Interviewer: The target is a STAS domain-containing protein from Arsenicicoccus, possibly just one domain of it: MTVQLTHSVADDERLVLHARGALDIAETPRLAQAIDHIVAAGGRRLALDLTDLEFIDSTAIDAVVPRVRALRQLGGDLVVVASAERIVRPFVVSGTDRVLAIVGSLADADPRTELERARHRRRTGRQPAGPSADRAVRRKAS

The starting binder is a nanobody, numbered sequentially rather than by an antibody scheme: EVQLVESGGGLVQAGGSLRLSCVASGITIENHFMAWYRQPPGNERDWVATILGSLTQYADSVKGRFTVSRDNAKNTLYLQMNSLEPEDTATYYCWDVDREIWGQGTLVTVSS

Co-folded model of the target and the binder:
Amino acid sequence: MTVQLTHSVADDERLVLHARGALDIAETPRLAQAIDHIVAAGGRRLALDLTDLEFIDSTAIDAVVPRVRALRQLGGDLVVVASAERIVRPFVVSGTDRVLAIVGSLADADPRTELERARHRRRTGRQPAGPSADRAVRRKAS
Amino acid sequence: EVQLVESGGGLVQAGGSLRLSCVASGITIENHFMAWYRQPPGNERDWVATILGSLTQYADSVKGRFTVSRDNAKNTLYLQMNSLEPEDTATYYCWDVDREIWGQGTLVTVSS
Repeated sequence: MTVQLTHSVADDERLVLHARGALDIAETPRLAQAIDHIVAAGGRRLALDLTDLEFIDSTAIDAVVPRVRALRQLGGDLVVVASAERIVRPFVVSGTDRVLAIVGSLADADPRTELERARHRRRTGRQPAGPSADRAVRRKAS
Repeated sequence: EVQLVESGGGLVQAGGSLRLSCVASGITIENHFMAWYRQPPGNERDWVATILGSLTQYADSVKGRFTVSRDNAKNTLYLQMNSLEPEDTATYYCWDVDREIWGQGTLVTVSS
């Protein structure tokens, strides 16, 4: 099984990398290269959309973690979009959910933008509507 | 067959302006993830600006001075460079990130 990777831009200027198929040891280099190309092109706020992914293993997860950290050092972030338990659970079991944000839908994929908007305002009195199902997103450090 | 061709480079005085063009042939670049890079003499390529759809992003060193844009009817990517400084001297490259295709480059020299 192979992986298909495509790009898009979310309404909040987030760069979205969509993955379909399987992300295993054989396909991990393609995922890593795709993320590295986005970063090389100045991408800073990314979402890895795994909504339609069928399978992911620890090799692919291990490749994502250092890229999240590198993006944060550049002032950006990378969030994972996934809702299927079999895709989310490997992140949780490995403790990787403590390093990166996992949100249930692409609409909720921008905890960094919400934090950045609050930071830019310096007046945290008004908040965007928060989805009830992604309280973990709001707990992401800034 | 598939090419990106940059043009519009040249010698310009500090404080001046230039508009670079990147004409695509063999592909349609509408909605492609496109970027400008530059390579100063003796240095590595540095990212300058990116466009994907309506999203534009800029390196800090050029923010407020450079503008990336796209004309879909002409299948052309532009880089408007204002308030040029000697440190902007470089060969400028157009990059189609989706296709992993680079142009040949166009040289910009900014003299004081």

Where does it sit?

Designer: All structures and binding outcomes here are computed, not measured. The site spans a helix and neighbouring strands. On the strand side, binder Leu52 and Leu55 cover target Val9, and binder Asp98 hydrogen-bonds to target His7. Binder Phe33 bridges strand and helix, while Trp95 and Glu100 meet the target's helical His37. Binder Tyr37, Trp47 and Thr50 hydrogen-bond to the target backbone at Ala40 or Ala41.

Interviewer: What happens with p.Phe33Ile + p.Asp98Glu?

Designer: Predicted binding is reduced. Phe33, in CDR1, lies against target His7, Ile38 and Ala41. Removing its ring while lengthening the CDR3 acid leaves no reliable pose, and either replacement could be responsible.

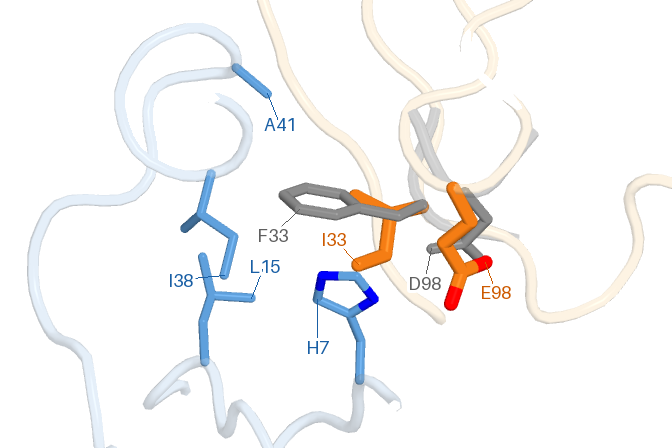
p.Phe33Ile + p.Asp98Glu on the earlier pose, with old side chains gray, new ones orange, and target His7, Leu15, Ile38 and Ala41 blue. Dashes in these pictures mark polar contacts in a single prediction; the description keeps to bonds found in a majority of the models.

Interviewer: And p.Ala35Arg + p.Leu55Phe?

Designer: That mutant comes out behind in the prediction, with its placement uncertain. Binder Ala35 only grazes target Ala41, while Leu55, in CDR2, rests on target Val9, Glu13 and Leu15. Either larger side chain might crowd the interface.

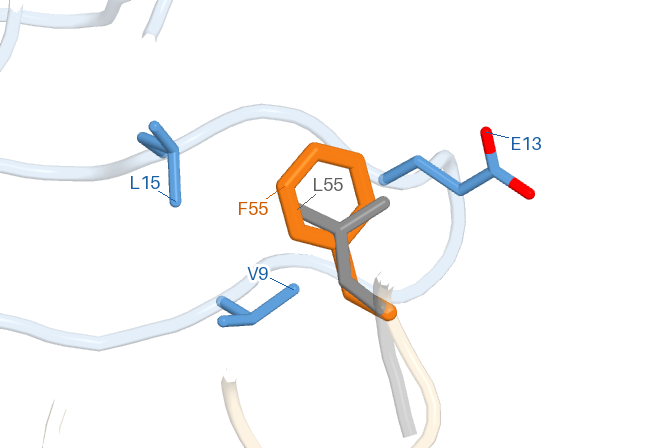
p.Leu55Phe on the earlier pose, beside target Val9, Glu13 and Leu15.

Interviewer: What about p.Leu52Lys + p.Val97Phe?

Designer: The pair is predicted to weaken binding. It puts a charge beside the target's nonpolar Val9, and a ring where binder Val97 skims target His37 and Ala41. No dependable pose shows which matters.

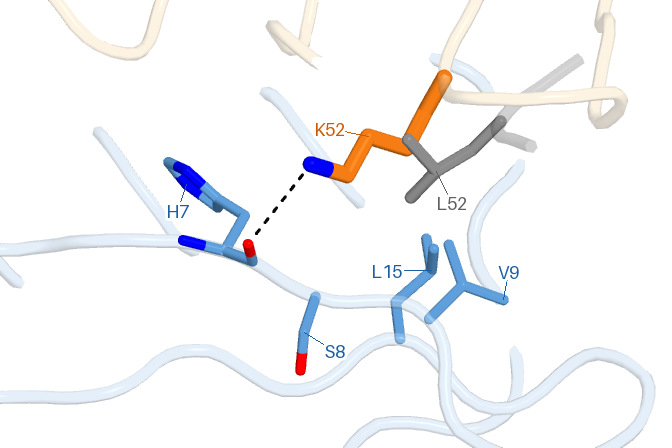
p.Leu52Lys with target His7, Ser8, Val9 and Leu15.

Interviewer: How does p.Leu52Val + p.Glu100Arg fare?

Designer: It is expected to be a weaker binder, and its contacts are unresolved. Valine may fall short of target Val9, while arginine reverses the charge of a side chain that hydrogen-bonds to target His37.

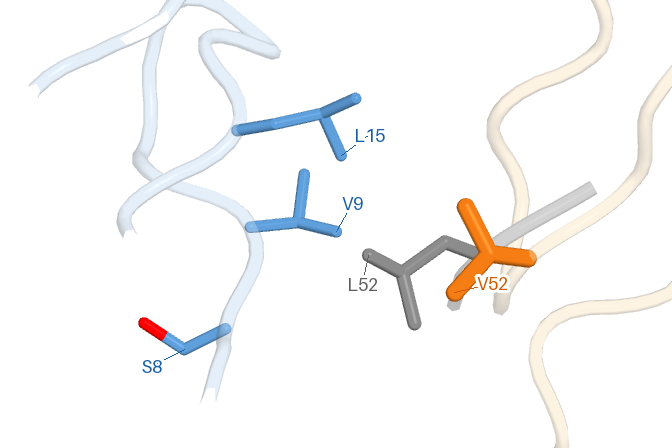
p.Leu52Val with target Ser8, Val9 and Leu15.

Interviewer: And p.Leu52Arg + p.Leu55Asn?

Designer: This is predicted to impair binding, with no convincing pose. Both CDR2 leucines give way to polar residues, plausibly a poor cover for target Val9 and Leu15.

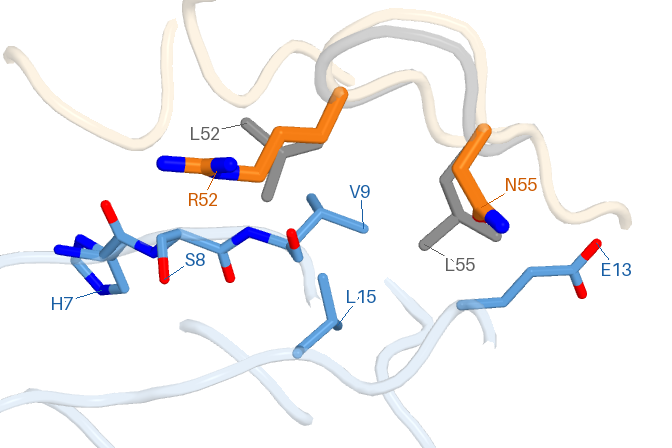
p.Leu52Arg + p.Leu55Asn on the earlier pose, near target Val9, Glu13 and Leu15.

Interviewer: What does p.Asp98Tyr do alone?

Designer: It reduces predicted binding. A bulky ring probably cannot reproduce the short aspartate's hydrogen bond to target His7, though the mutant cannot be placed reliably.

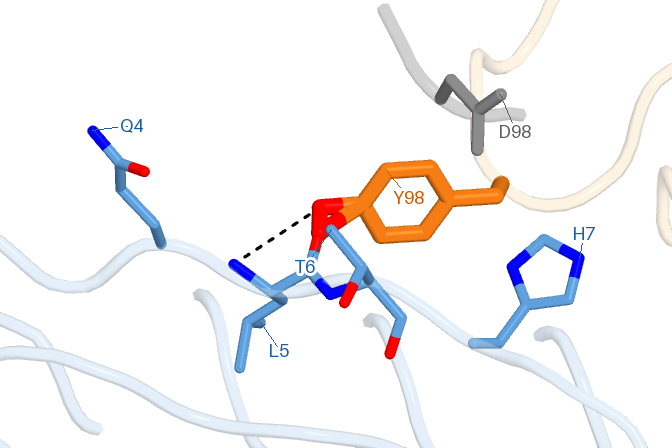
p.Asp98Tyr with target Gln4, Leu5, Thr6 and His7.

Interviewer: And p.Phe33His?

Designer: It comes out behind in the prediction, without a trustworthy pose. Histidine keeps a ring but is more polar, which may suit target Ile38 and Ala41 less well. The starting design remains the baseline.

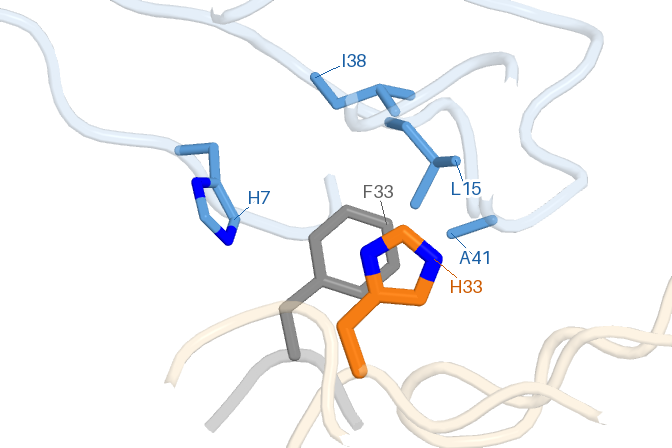
p.Phe33His with target His7, Leu15, Ile38 and Ala41.

Interviewer: What about p.Glu100Asp?

Designer: Predicted binding is greatly improved, and this becomes the baseline. The shorter CDR3 acid still lies against target His37 but loses its hydrogen bond, while binder Phe33 gains contact with target Leu15. Perhaps the binder settles more closely, but the contacts do not fully explain so large a gain.

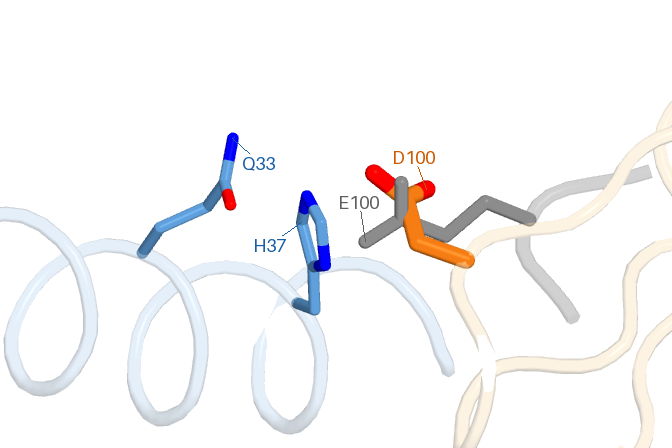
p.Glu100Asp with target Gln33 and His37.

Interviewer: How does p.Thr50Glu + p.Asp98Ser compare?

Designer: It is expected to be a much weaker binder, with no clear placement. In the baseline, binder Thr50 touches target Ala41 and hydrogen-bonds to its backbone, while Asp98 bonds to both backbone and side chain of target His7. Glutamate may be too long and charged for the threonine's place, but its effect is not isolated.

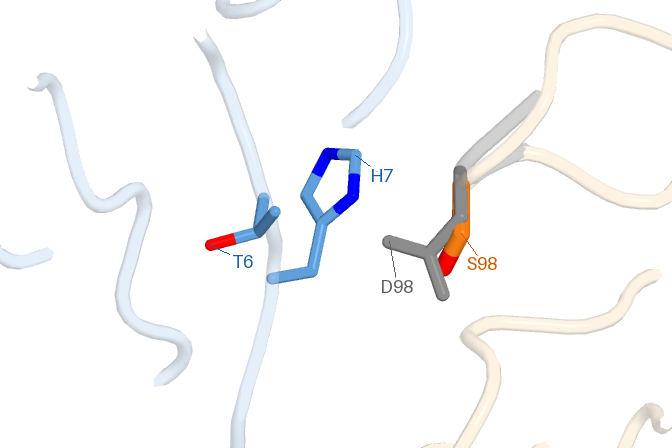
p.Asp98Ser on the earlier pose, beside target Thr6 and His7.

Interviewer: And p.Phe33Leu + p.Asp98Ser?

Designer: That pair comes out far ahead in the prediction, and both replacements join the baseline. Of the phenylalanine's target partners, His7, Leu15, Ile38 and Ala41, leucine keeps only His7. Binder Ser98 retains a hydrogen bond to that histidine, though not to its backbone, and binder Leu52 now touches it too. Smaller side chains may fit around it better, but neither earns the credit alone.

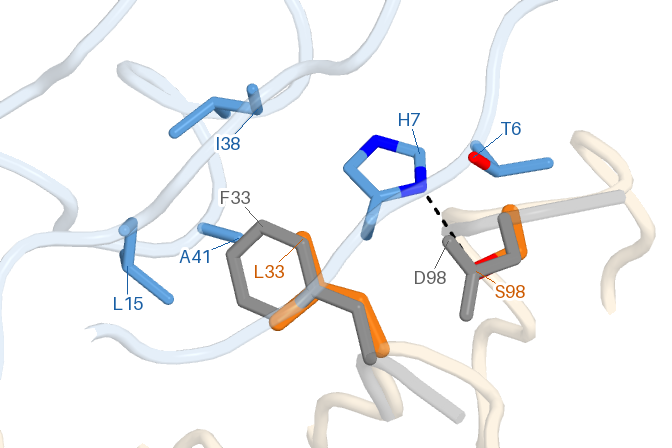
p.Phe33Leu + p.Asp98Ser with target Thr6, His7, Leu15, Ile38 and Ala41.

Interviewer: What follows from p.Leu55Gly + p.Ser98Asn?

Designer: Predicted binding is sharply reduced, and the pose becomes uncertain. Glycine removes the side chain covering target Val9, Glu13 and Leu15, while asparagine may disturb the hydrogen bond to target His7.

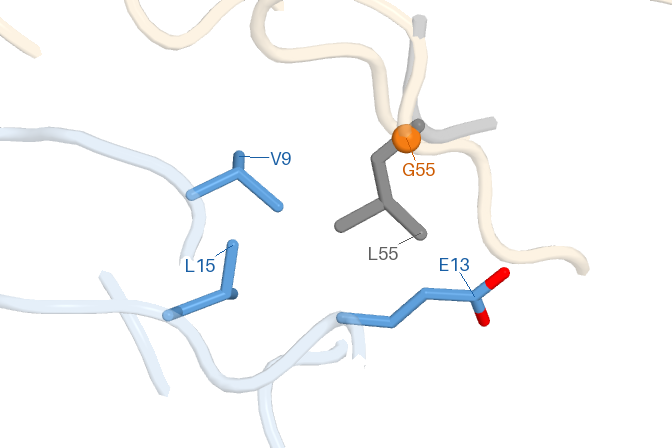
p.Leu55Gly with target Val9, Glu13 and Leu15.

Interviewer: And p.Leu55Pro by itself?

Designer: It is predicted to weaken binding greatly. Proline keeps contact with target Val9 but loses Glu13 and Leu15. Its short reach is a likely cause, and it may also distort the loop.

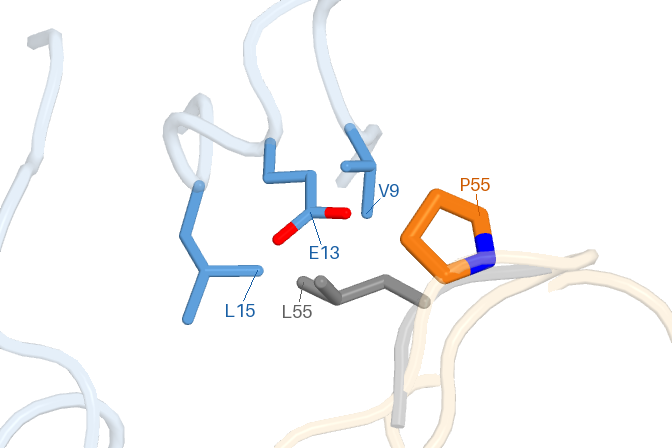
p.Leu55Pro with target Val9, Glu13 and Leu15.

Interviewer: What about p.Leu55Ile + p.Trp95Thr?

Designer: The mutant comes out far behind in the prediction, lacking a reliable pose. Binder Trp95 spreads over target His37, Ala40 and Ala41, a surface threonine probably cannot cover. Isoleucine's different branching may also matter on the strand side.

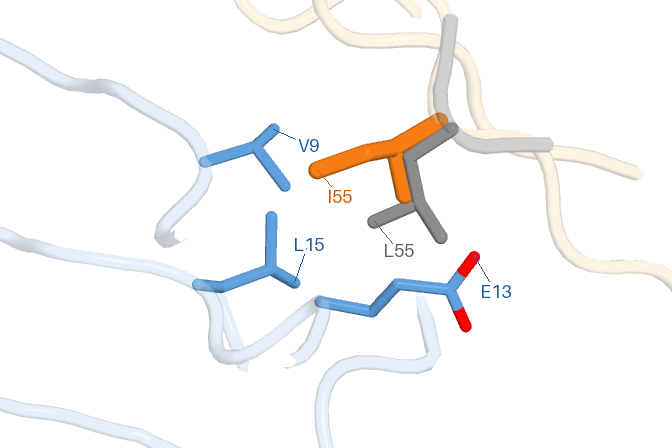
p.Leu55Ile on the earlier pose, beside target Val9, Glu13 and Leu15.

Interviewer: How does p.Leu55Lys + p.Gln57Leu fare?

Designer: It is predicted to impair binding. Lys55 keeps target Leu15 but gives up Val9 and Glu13. Nearby in CDR2, Leu57 rests on target Ala41, which glutamine only brushes. The binder shifts: its Asn31 gains a backbone-to-backbone hydrogen bond with target His7, and its Leu33 and Tyr37 meet target His37, but its Tyr37 and Trp47 lose their bonds to the target backbone.

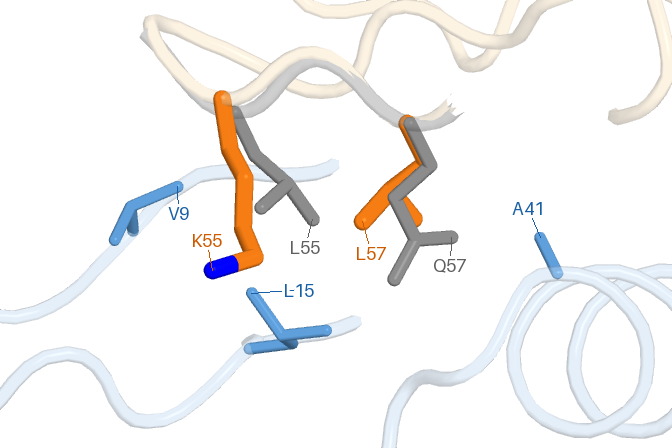
p.Leu55Lys + p.Gln57Leu, with the old binder laid onto the new pose, near target Val9, Leu15 and Ala41.

Interviewer: And p.Ala35Leu + p.Ser98Ala?

Designer: Predicted binding is greatly reduced. Alanine lacks serine's hydroxyl for bonding to target His7, and leucine may crowd target Ala41. Without a dependable pose, both explanations stay tentative.

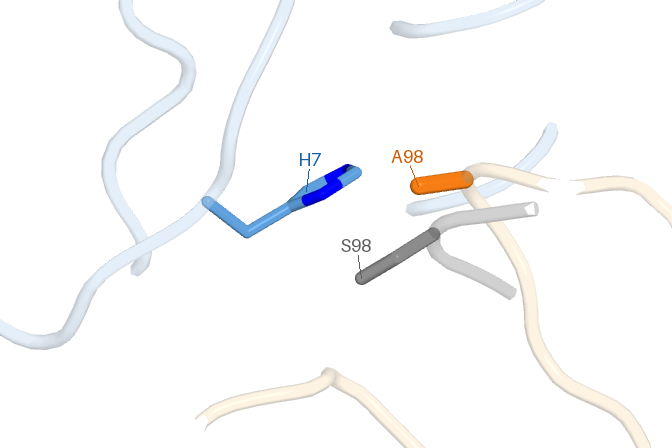
p.Ser98Ala on the earlier pose, beside target His7.

Interviewer: What about p.Leu55Lys + p.Gln57Met?

Designer: This pair is predicted to strengthen binding and joins the baseline. Lys55 again keeps only target Leu15, and Met57 rests on target Ala41. The binder shifts, making the same trade of hydrogen bonds as the Leu57 mutant, but here its Asn31 gains contact with target Thr6, and its Leu33 with target Ala34. The two mutants differ only at position 57, so methionine is favored over leucine alongside Lys55, perhaps because its unbranched chain adapts more easily.

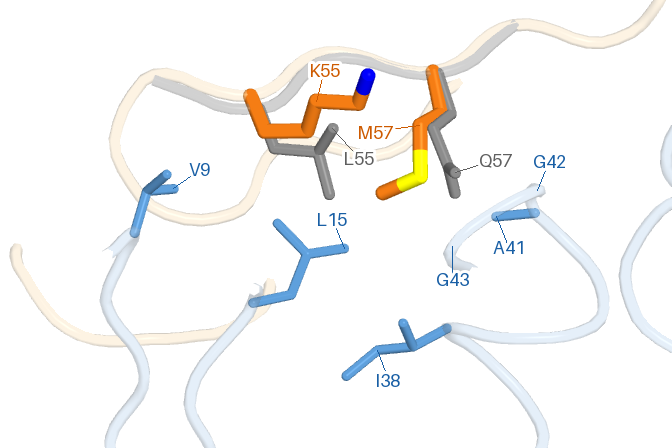
p.Leu55Lys + p.Gln57Met, with the old binder laid onto the new pose, near target Val9, Leu15, Ile38 and Ala41.

Interviewer: And p.Met57Ser + p.Trp95Asp?

Designer: It is expected to be a far weaker binder, with no credible placement. Binder Met57 covers target Ala41, and Trp95 now lies against target Gln33 and His37. Small polar residues probably sacrifice that packing, though their separate costs are unknown.

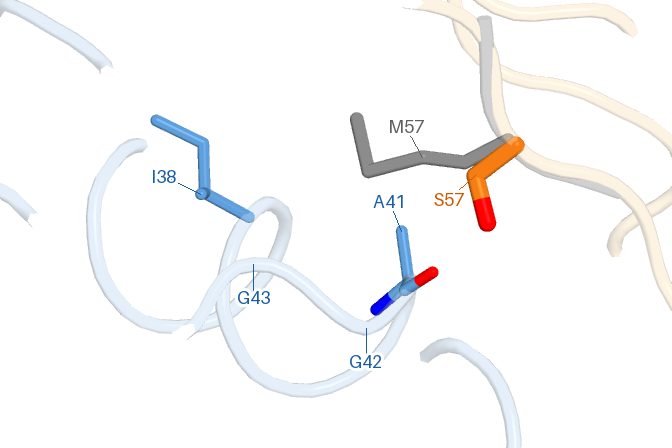
p.Met57Ser on the earlier pose, near target Ile38, Ala41, Gly42 and Gly43.

Interviewer: Which design is best overall?

Designer: The one carrying p.Phe33Leu + p.Leu55Lys + p.Gln57Met + p.Asp98Ser + p.Glu100Asp. It comes out far ahead of the start in the prediction, with a confidently modelled interface: EVQLVESGGGLVQAGGSLRLSCVASGITIENHLMAWYRQPPGNERDWVATILGSKTMYADSVKGRFTVSRDNAKNTLYLQMNSLEPEDTATYYCWDVSRDIWGQGTLVTVSS

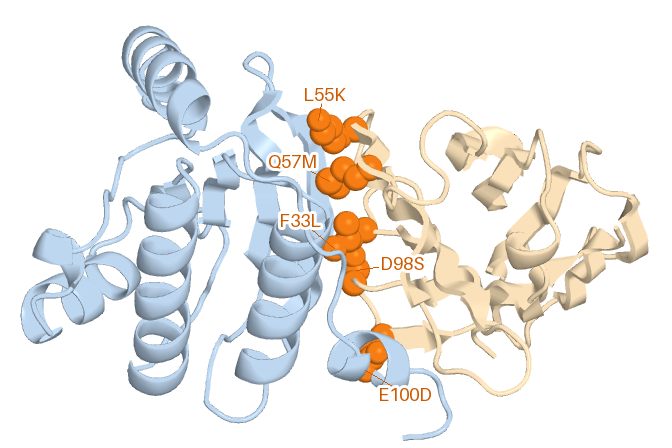
The whole final complex, with the target pale blue, the binder pale orange, and side chains that differ from the start as orange spheres.

Interviewer: So what does this target want from a binder?

Designer: The predictions favor a close fit around its two histidines. Target His7 hydrogen-bonds with binder Ser98 and the Asn31 backbone, and is flanked by binder Leu33 and Leu52, which also reach target Ile38. Target His37 hydrogen-bonds with binder Thr50, amid binder Leu33, Tyr37, Trp95 and Val97. At the edges, binder Trp47 and Met57 cover target Ala41, and binder Lys55 reaches target Leu15.

In the binder, they favor leucine at 33 paired with a small hydroxyl side chain at 98, a short acid at 100, and enough length at 55, with lysine coming out ahead only alongside Met57. They argue against histidine at 33, tyrosine at 98 and proline at 55. More tentatively, since the evidence comes from paired replacements, they discourage bulk at 35 or 97, charge at 50 or 52, and loss of the large aromatic ring at 95.